# Tuning an antibody against a DUF1805 protein

Our target was a DUF1805 domain-containing protein from an unclassified Sporosarcina. The site was a patch of helices, strand and loops, rich in charged side chains.

Here is the target sequence: MIDLKAIDIEGHIFFSALFELPKTTLIYVGNNKGYIMCSTLDIGQLNEKLEDSNVIAGIAVEVKTVDQLLEASLEAITYEAEELGIKKGMIGREALLKMV

And here is the antibody Fv we started from: VH: QVQLVQSGAEVKKPGSSVKVSCKVSGGSFKGLGFNWVRQAPGQGLEWMGRIYTSKGKRNYAQKFQGRVTITADESTSTAYMELSSLRSEDTAVYYCARTGLFSNEEIWGQGTMVTVSS VL: DIQMTQSPSSLSASVGDRVTITCQASQDVYINVNWYQHKPGKAPNLLISDASKLQTGVPSRFSGSGSGTHFTFTISSLQPEDIATYYCQHDERTKPATFGQGTKLEIK

Modelled complex:
């Protein structure tokens, strides 16, 4: 199942994506500046690509819905996200508001 | 098995500089953070600075700003810490440590004793 | 730089005791606090990252908690091999990290 939506957070538009694939669930919320996500994919390979691409991103774990992602504490963040004032332990909704 | 191998012990005179190396073997170097930490005799741990290798970004503790330079060489998988204008209170064991984005494992070098005496 | 104020500076306890060490950050650091064990002649050993995440291979008697500015490290049942100096550390990648001054733990 693939579910794509625009969502409004305090007057700012973000896009959410939920991909339910065999043995994989991908959850994303972001805009043109950065994103937060949860994935069952190999985090090691993702880590290398995120560091090299200067992406503003945050990662949550054990999240099954977009609403859960918005309220989850971020377990990992990219260097660029941290420069923007996003911190580990920040909830996803709060982190997204740093990307506006 | 990933190892961080530091250069050997050094004896230095006041006013000189020391450059300690930290070579990664059996593991990744690119895109990781390399921290330098020291402990002088009878003192606590002191964080000195850090470099993120793929970004070239550096942070230094205010205490060492202006005296410490941290660099990295990707071709040899080696990080370096240079401390200038040495004084006797710089006598310490100097450690390097590697950290990453998602790793819960932190890898430390064996330490390098630097003695500053006349 | 962010200041980390650790308490107590030294502690003496018996085998089997519950030991608690605290750390106060000078500003809100969310969960970005690590706890280290340091024994003479060895490199520091990371026990807990991100305030509460126990590192692989670390005994379950070690734990951490807290967020914001106040953090707690606990040994639930002290063992003889736990003689060491313990440090909290603030660590955010875009800022200088800072160790607390340490807590020297002895067995009486």

Numbering is sequential along each chain. I'll mark antibody residues as heavy-chain or light-chain, so unmarked ones belong to the target. At the start, the heavy chain faced N47, E51 and the acidic helix around Y79, while the light chain shared that helix and covered the loop from K87 to M90. All structures and binding effects here were computed, not measured.

## Light-chain D91H/R93H

The first mutant, light-chain D91H/R93H, had higher predicted affinity and became the best design so far. The arginine had formed salt bridges with E51 and E82. Its replacement gave those up but settled against I77, Y79 and E82, keeping backbone hydrogen bonds with I77 and E82. Light-chain position 91 made no steady contact before or after. A compact ring may have suited this surface, though we can't separate the two mutations.

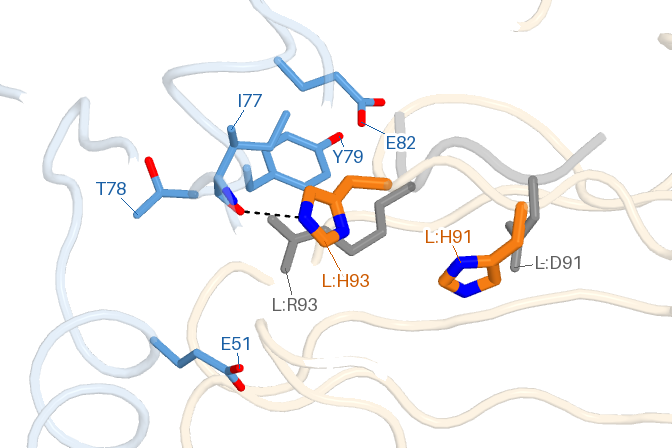
Light-chain D91H/R93H near E51, I77, Y79 and E82, with old side chains gray, new ones orange and target residues blue. Throughout, dashed lines are the polar contacts of just the one model drawn; the description keeps to bonds found in a majority of the models.

## Heavy-chain L101F with light-chain Y30I/E92N

Combining heavy-chain L101F with light-chain Y30I/E92N sent predicted affinity far lower. The phenylalanine still lay against N47 and E51, and the isoleucine against K87 and M90. But the asparagine lost the glutamate's salt bridge to K87, a plausible part of the cost.

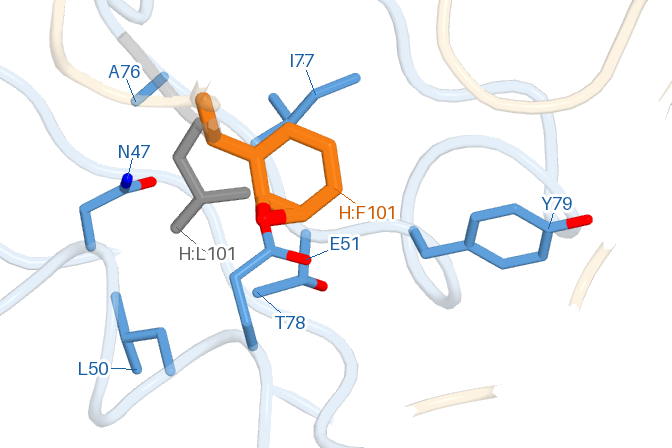
Heavy-chain L101F beside N47, L50, E51 and T78.

## Heavy-chain L101N

Heavy-chain L101N left predicted affinity about the same and wasn't kept. Leucine had rested on N47, L50 and E51. Asparagine stayed with E51 and hydrogen-bonded to the Y79 backbone, so a polar contact may have made up for lost packing.

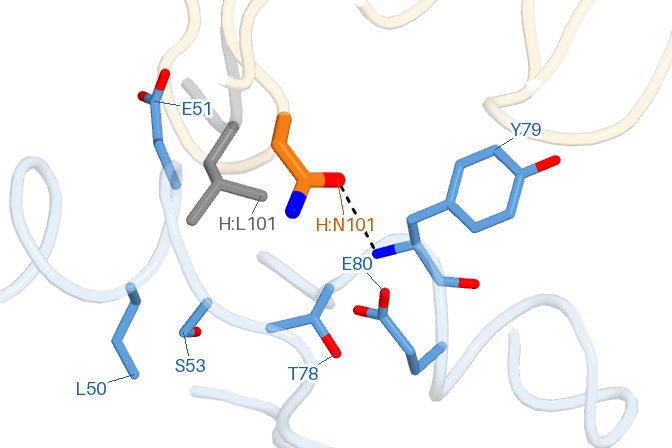
Heavy-chain L101N near L50, E51 and Y79, with the old binder laid onto the new pose.

## Heavy-chain G31I/L101Q

With heavy-chain G31I/L101Q, predicted affinity again hardly moved, and the best design so far stood. Glutamine's amide bonded to the backbones of E51 and Y79, much as asparagine had. The isoleucine only grazed E48 and E51.

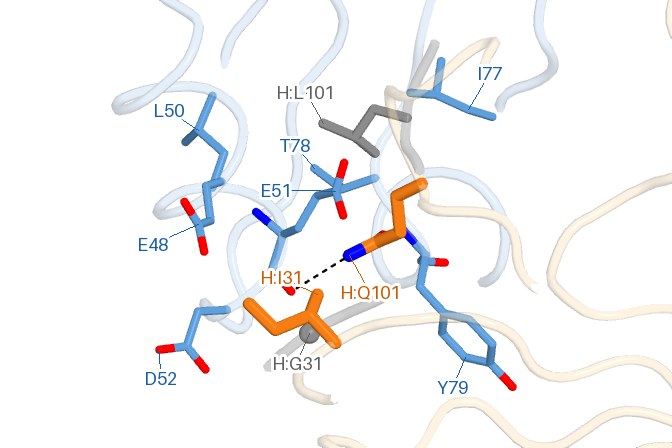
Heavy-chain G31I/L101Q near E48, E51, D52 and Y79.

## Heavy-chain K57R/F102W with light-chain D50I

Predicted affinity was lower for heavy-chain K57R/F102W with light-chain D50I. Arginine moved a salt bridge from E83 to E80. Tryptophan kept the contacts with N47, I59 and A76, leaving I43 and reaching L50, G58 and T78. Isoleucine touched K88 but could not pair with its charge as aspartate had. That lost pairing or the bulkier ring could have contributed.

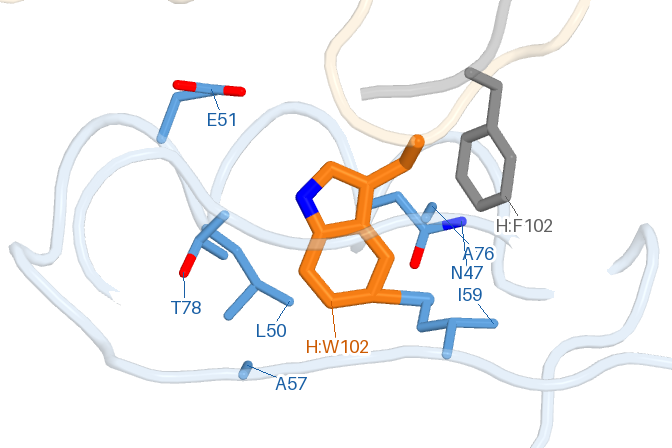
Heavy-chain F102W among N47, L50, I59, A76 and T78.

## Heavy-chain L32V with light-chain K95R

Heavy-chain L32V with light-chain K95R made no real difference to predicted affinity and was set aside. The leucine had only brushed E51, so valine had little to lose. Arginine, like lysine, left a positive charge close to the positive K87.

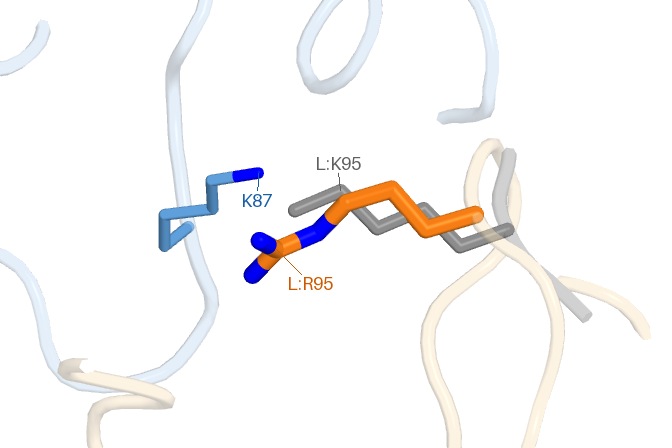
Light-chain K95R beside K87.

## Heavy-chain G100K

Next came heavy-chain G100K, which raised predicted affinity and was carried forward. Its own contacts don't explain why, since lysine, like glycine, scarcely reached N47 and E51. Its neighbours did shift: heavy-chain L101 left N47 and L50 for Y79, and heavy-chain F102 picked up L50 and I77. Perhaps replacing a flexible glycine reshaped the loop, or the positive charge suited the acidic surroundings.

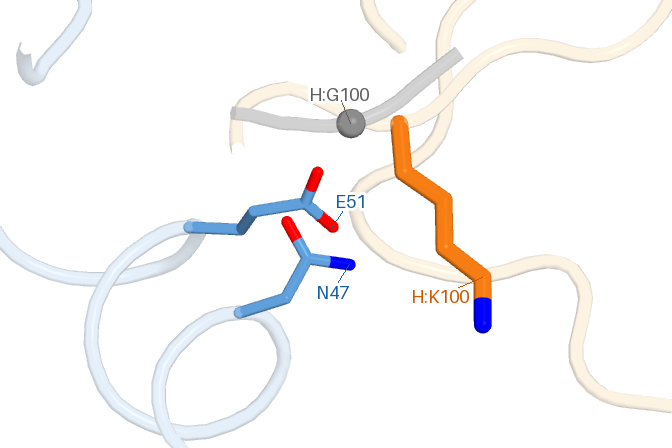
Heavy-chain G100K near N47 and E51.

## Heavy-chain K55E with light-chain Y30F

For heavy-chain K55E with light-chain Y30F, predicted affinity fell steeply. The lysine had paired with E80, leaned on Y79 and bonded to the backbones of E51 and S53. Glutamate lost all of that and brought negative charge to an acidic patch. Phenylalanine kept the ring against K87 and M90 but lacked the hydroxyl that had bonded to E94. Either loss could have mattered.

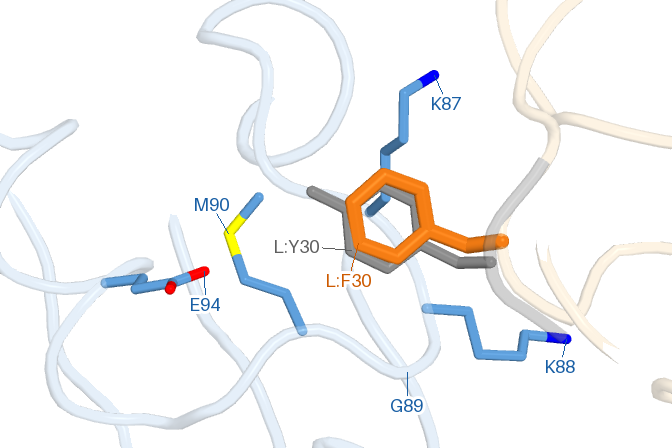
Light-chain Y30F beside K87, M90 and E94.

## Heavy-chain K55Y/L101G with light-chain E92L

The mutant carrying heavy-chain K55Y/L101G and light-chain E92L had far lower predicted affinity. It could not be placed reliably on the target, so I can only tell you what was removed: the charges that paired with E80 and K87, and the leucine that lay on E51 and Y79.

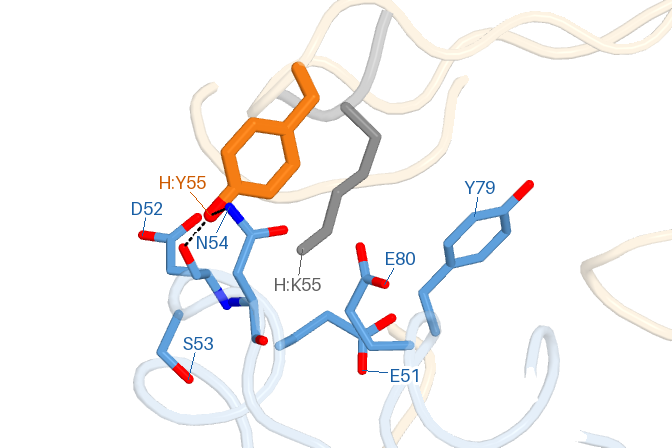
Heavy-chain K55Y shown with E51, N54, Y79 and E80.

## Heavy-chain K100T with light-chain Y30E

Heavy-chain K100T with light-chain Y30E lowered predicted affinity. Threonine touched N47, but the neighbouring contacts with L50, I77 and Y79 that had arrived with lysine disappeared. Glutamate still met K87, yet lost the tyrosine's hold on M90 and E94. An acid was probably a poor stand-in for a ring between methionine and another acid.

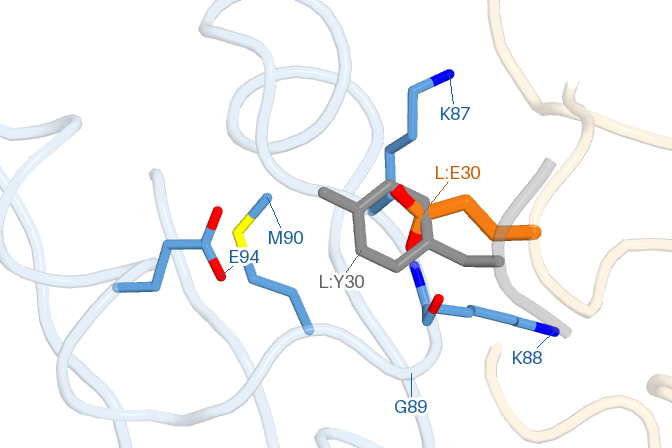
Light-chain Y30E near K87, M90 and E94.

## Heavy-chain K57G/L101I with light-chain N32R

Predicted affinity dropped sharply with heavy-chain K57G/L101I plus light-chain N32R. The modelled complex was too uncertain to show new contacts. Glycine removed the side chain that had lain on Y79 and paired with E83, and isoleucine changed the shape facing E51 and Y79. Arginine put a long, positive group where asparagine had bonded to the K88 backbone. We can't assign blame among them.

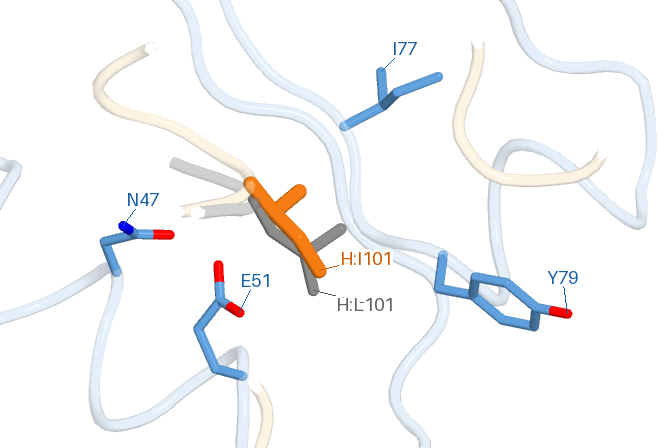
Heavy-chain L101I shown with N47, E51, I77 and Y79.

## Heavy-chain L32W/S54G

After heavy-chain L32W/S54G, predicted affinity was essentially level, and neither mutation was kept. Both old residues had only skimmed the target around E51, and neither new one made steady contact, which suggests these positions lay at the fringe.

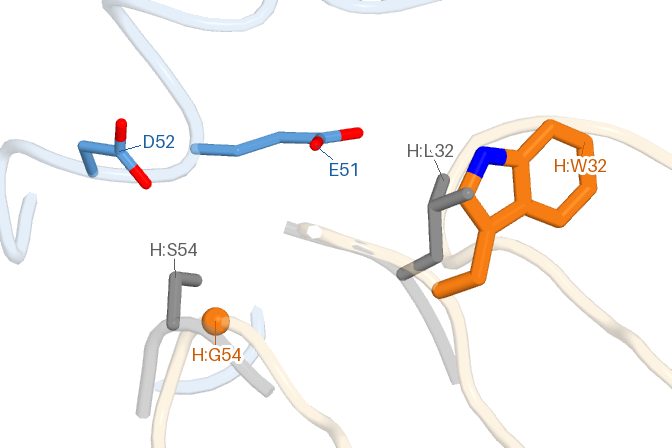
Heavy-chain L32W/S54G near E51 and D52.

## Light-chain Q55L

Light-chain Q55L also left predicted affinity about where it was and wasn't retained. Neither the polar side chain nor the greasy one steadily touched the target.

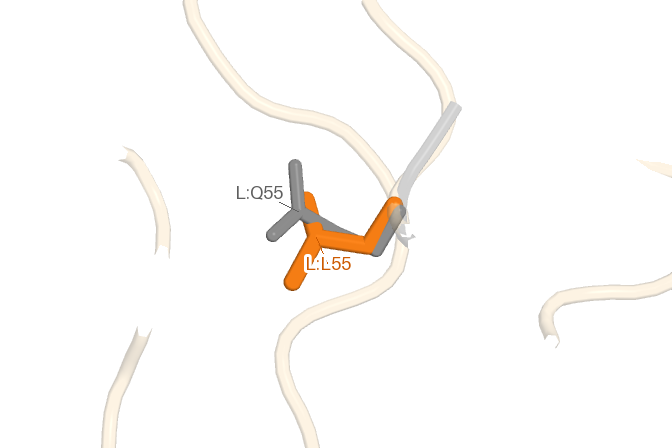
Light-chain Q55L, with no target residue close enough to draw.

## Light-chain I31V

Predicted affinity held steady with light-chain I31V, so isoleucine stayed. Valine covered K88 and G89 just as isoleucine had, so the extra carbon seemed to add little.

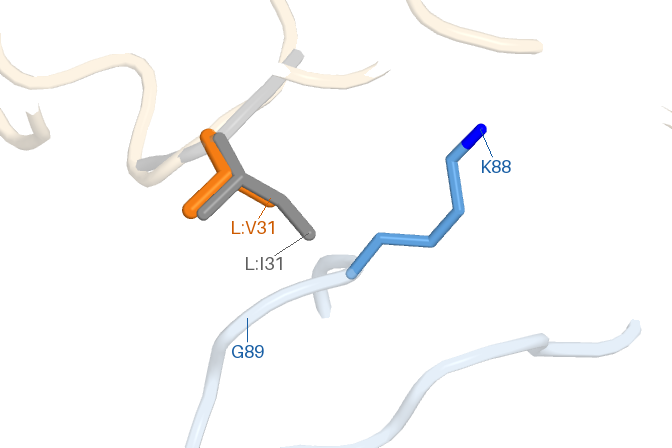
Light-chain I31V beside K88 and G89.

## Heavy-chain G31N/G33F with light-chain K95I

Heavy-chain G31N/G33F with light-chain K95I gave higher predicted affinity and became the best design so far. Where the glycines had offered almost nothing, asparagine now lay against E51 and hydrogen-bonded to D52, and phenylalanine met the Y79 ring. Heavy-chain Y52 also gained a hydrogen bond to E51. Meanwhile, isoleucine removed the positive charge near K87. Each change made chemical sense, but none was tried alone.

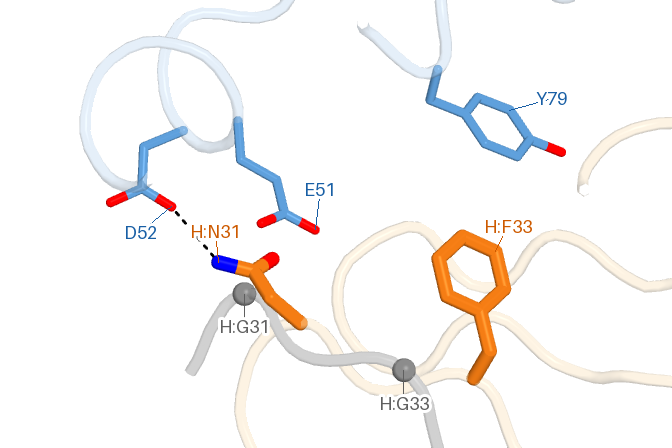
Heavy-chain G31N/G33F beside E51, D52 and Y79.

## Light-chain I31V on the updated design

On this new background, light-chain I31V once more had no appreciable effect on predicted affinity and wasn't adopted. The contacts with K88 and G89 again survived the shortening.

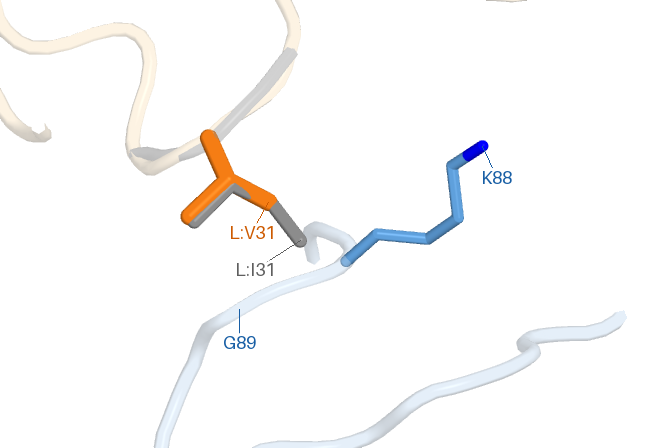
Light-chain I31V near K88 and G89.

## Light-chain N32Y

The single mutation light-chain N32Y made predicted affinity far lower. Notice that tyrosine kept the hydrogen bond to the K88 backbone and even added packing on K87 and K88. But light-chain Y30 lost its grip on E94, and heavy-chain Y52 no longer rested on E51. The large ring may have gained its own contacts by unsettling the fit elsewhere.

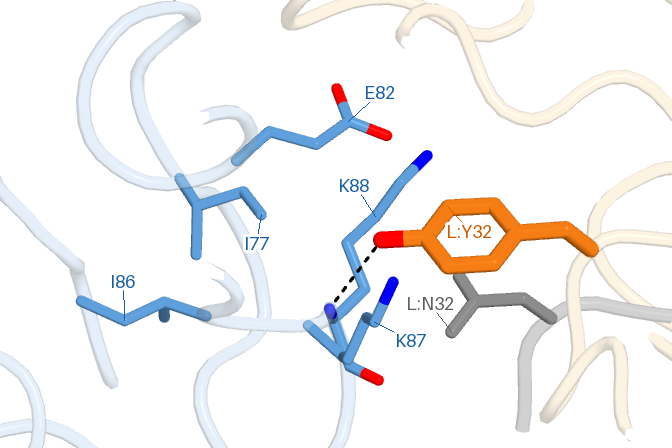
Light-chain N32Y among I77, E82, I86, K87 and K88.

## The final design and what the target wanted

The best design overall carried heavy-chain G31N/G33F/G100K and light-chain D91H/R93H/K95I. Its predicted affinity was far higher than at the start, and its interface was modelled with confidence.

Here is its sequence: VH: QVQLVQSGAEVKKPGSSVKVSCKVSGGSFKNLFFNWVRQAPGQGLEWMGRIYTSKGKRNYAQKFQGRVTITADESTSTAYMELSSLRSEDTAVYYCARTKLFSNEEIWGQGTMVTVSS VL: DIQMTQSPSSLSASVGDRVTITCQASQDVYINVNWYQHKPGKAPNLLISDASKLQTGVPSRFSGSGSGTHFTFTISSLQPEDIATYYCQHHEHTIPATFGQGTKLEIK

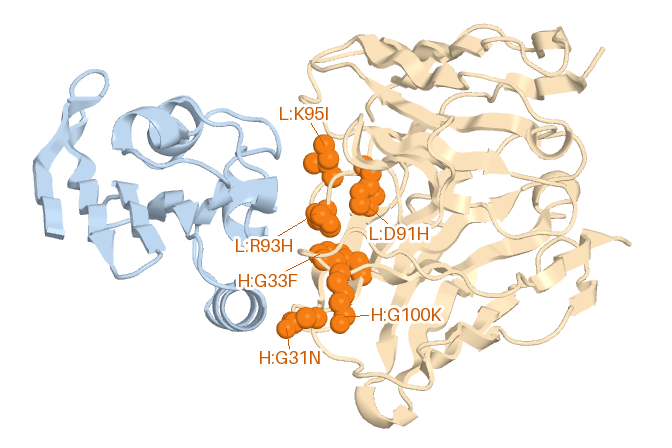
The whole final complex, with the target pale blue, the binder pale orange and side chains that differ from the start as orange spheres.

So what did the predictions favor? At the centre, they favored surrounding Y79 with rings and other close-fitting groups: heavy-chain F33, Y52 and L101, and light-chain H93 and T94. Beside them, heavy-chain F102 covered N47 and A76 through T78. Heavy-chain position 101 also tolerated amides, and lysine beat glycine at heavy-chain position 100.

Around that centre, the favored designs matched charges locally: heavy-chain K55 and K57 faced E80 and E83, while light-chain D50 and E92 faced K88 and K87. They also offered hydrogen bonds, from heavy-chain N31 to D52, light-chain Y30 to E94 and the small light-chain N32 to the K88 backbone.

As for what to avoid, every mutant that removed one of those four charges or replaced light-chain Y30 had lower predicted affinity, though always alongside other mutations. The clearest single warning was a bulky ring at light-chain position 32, where added local contact came with a large predicted loss.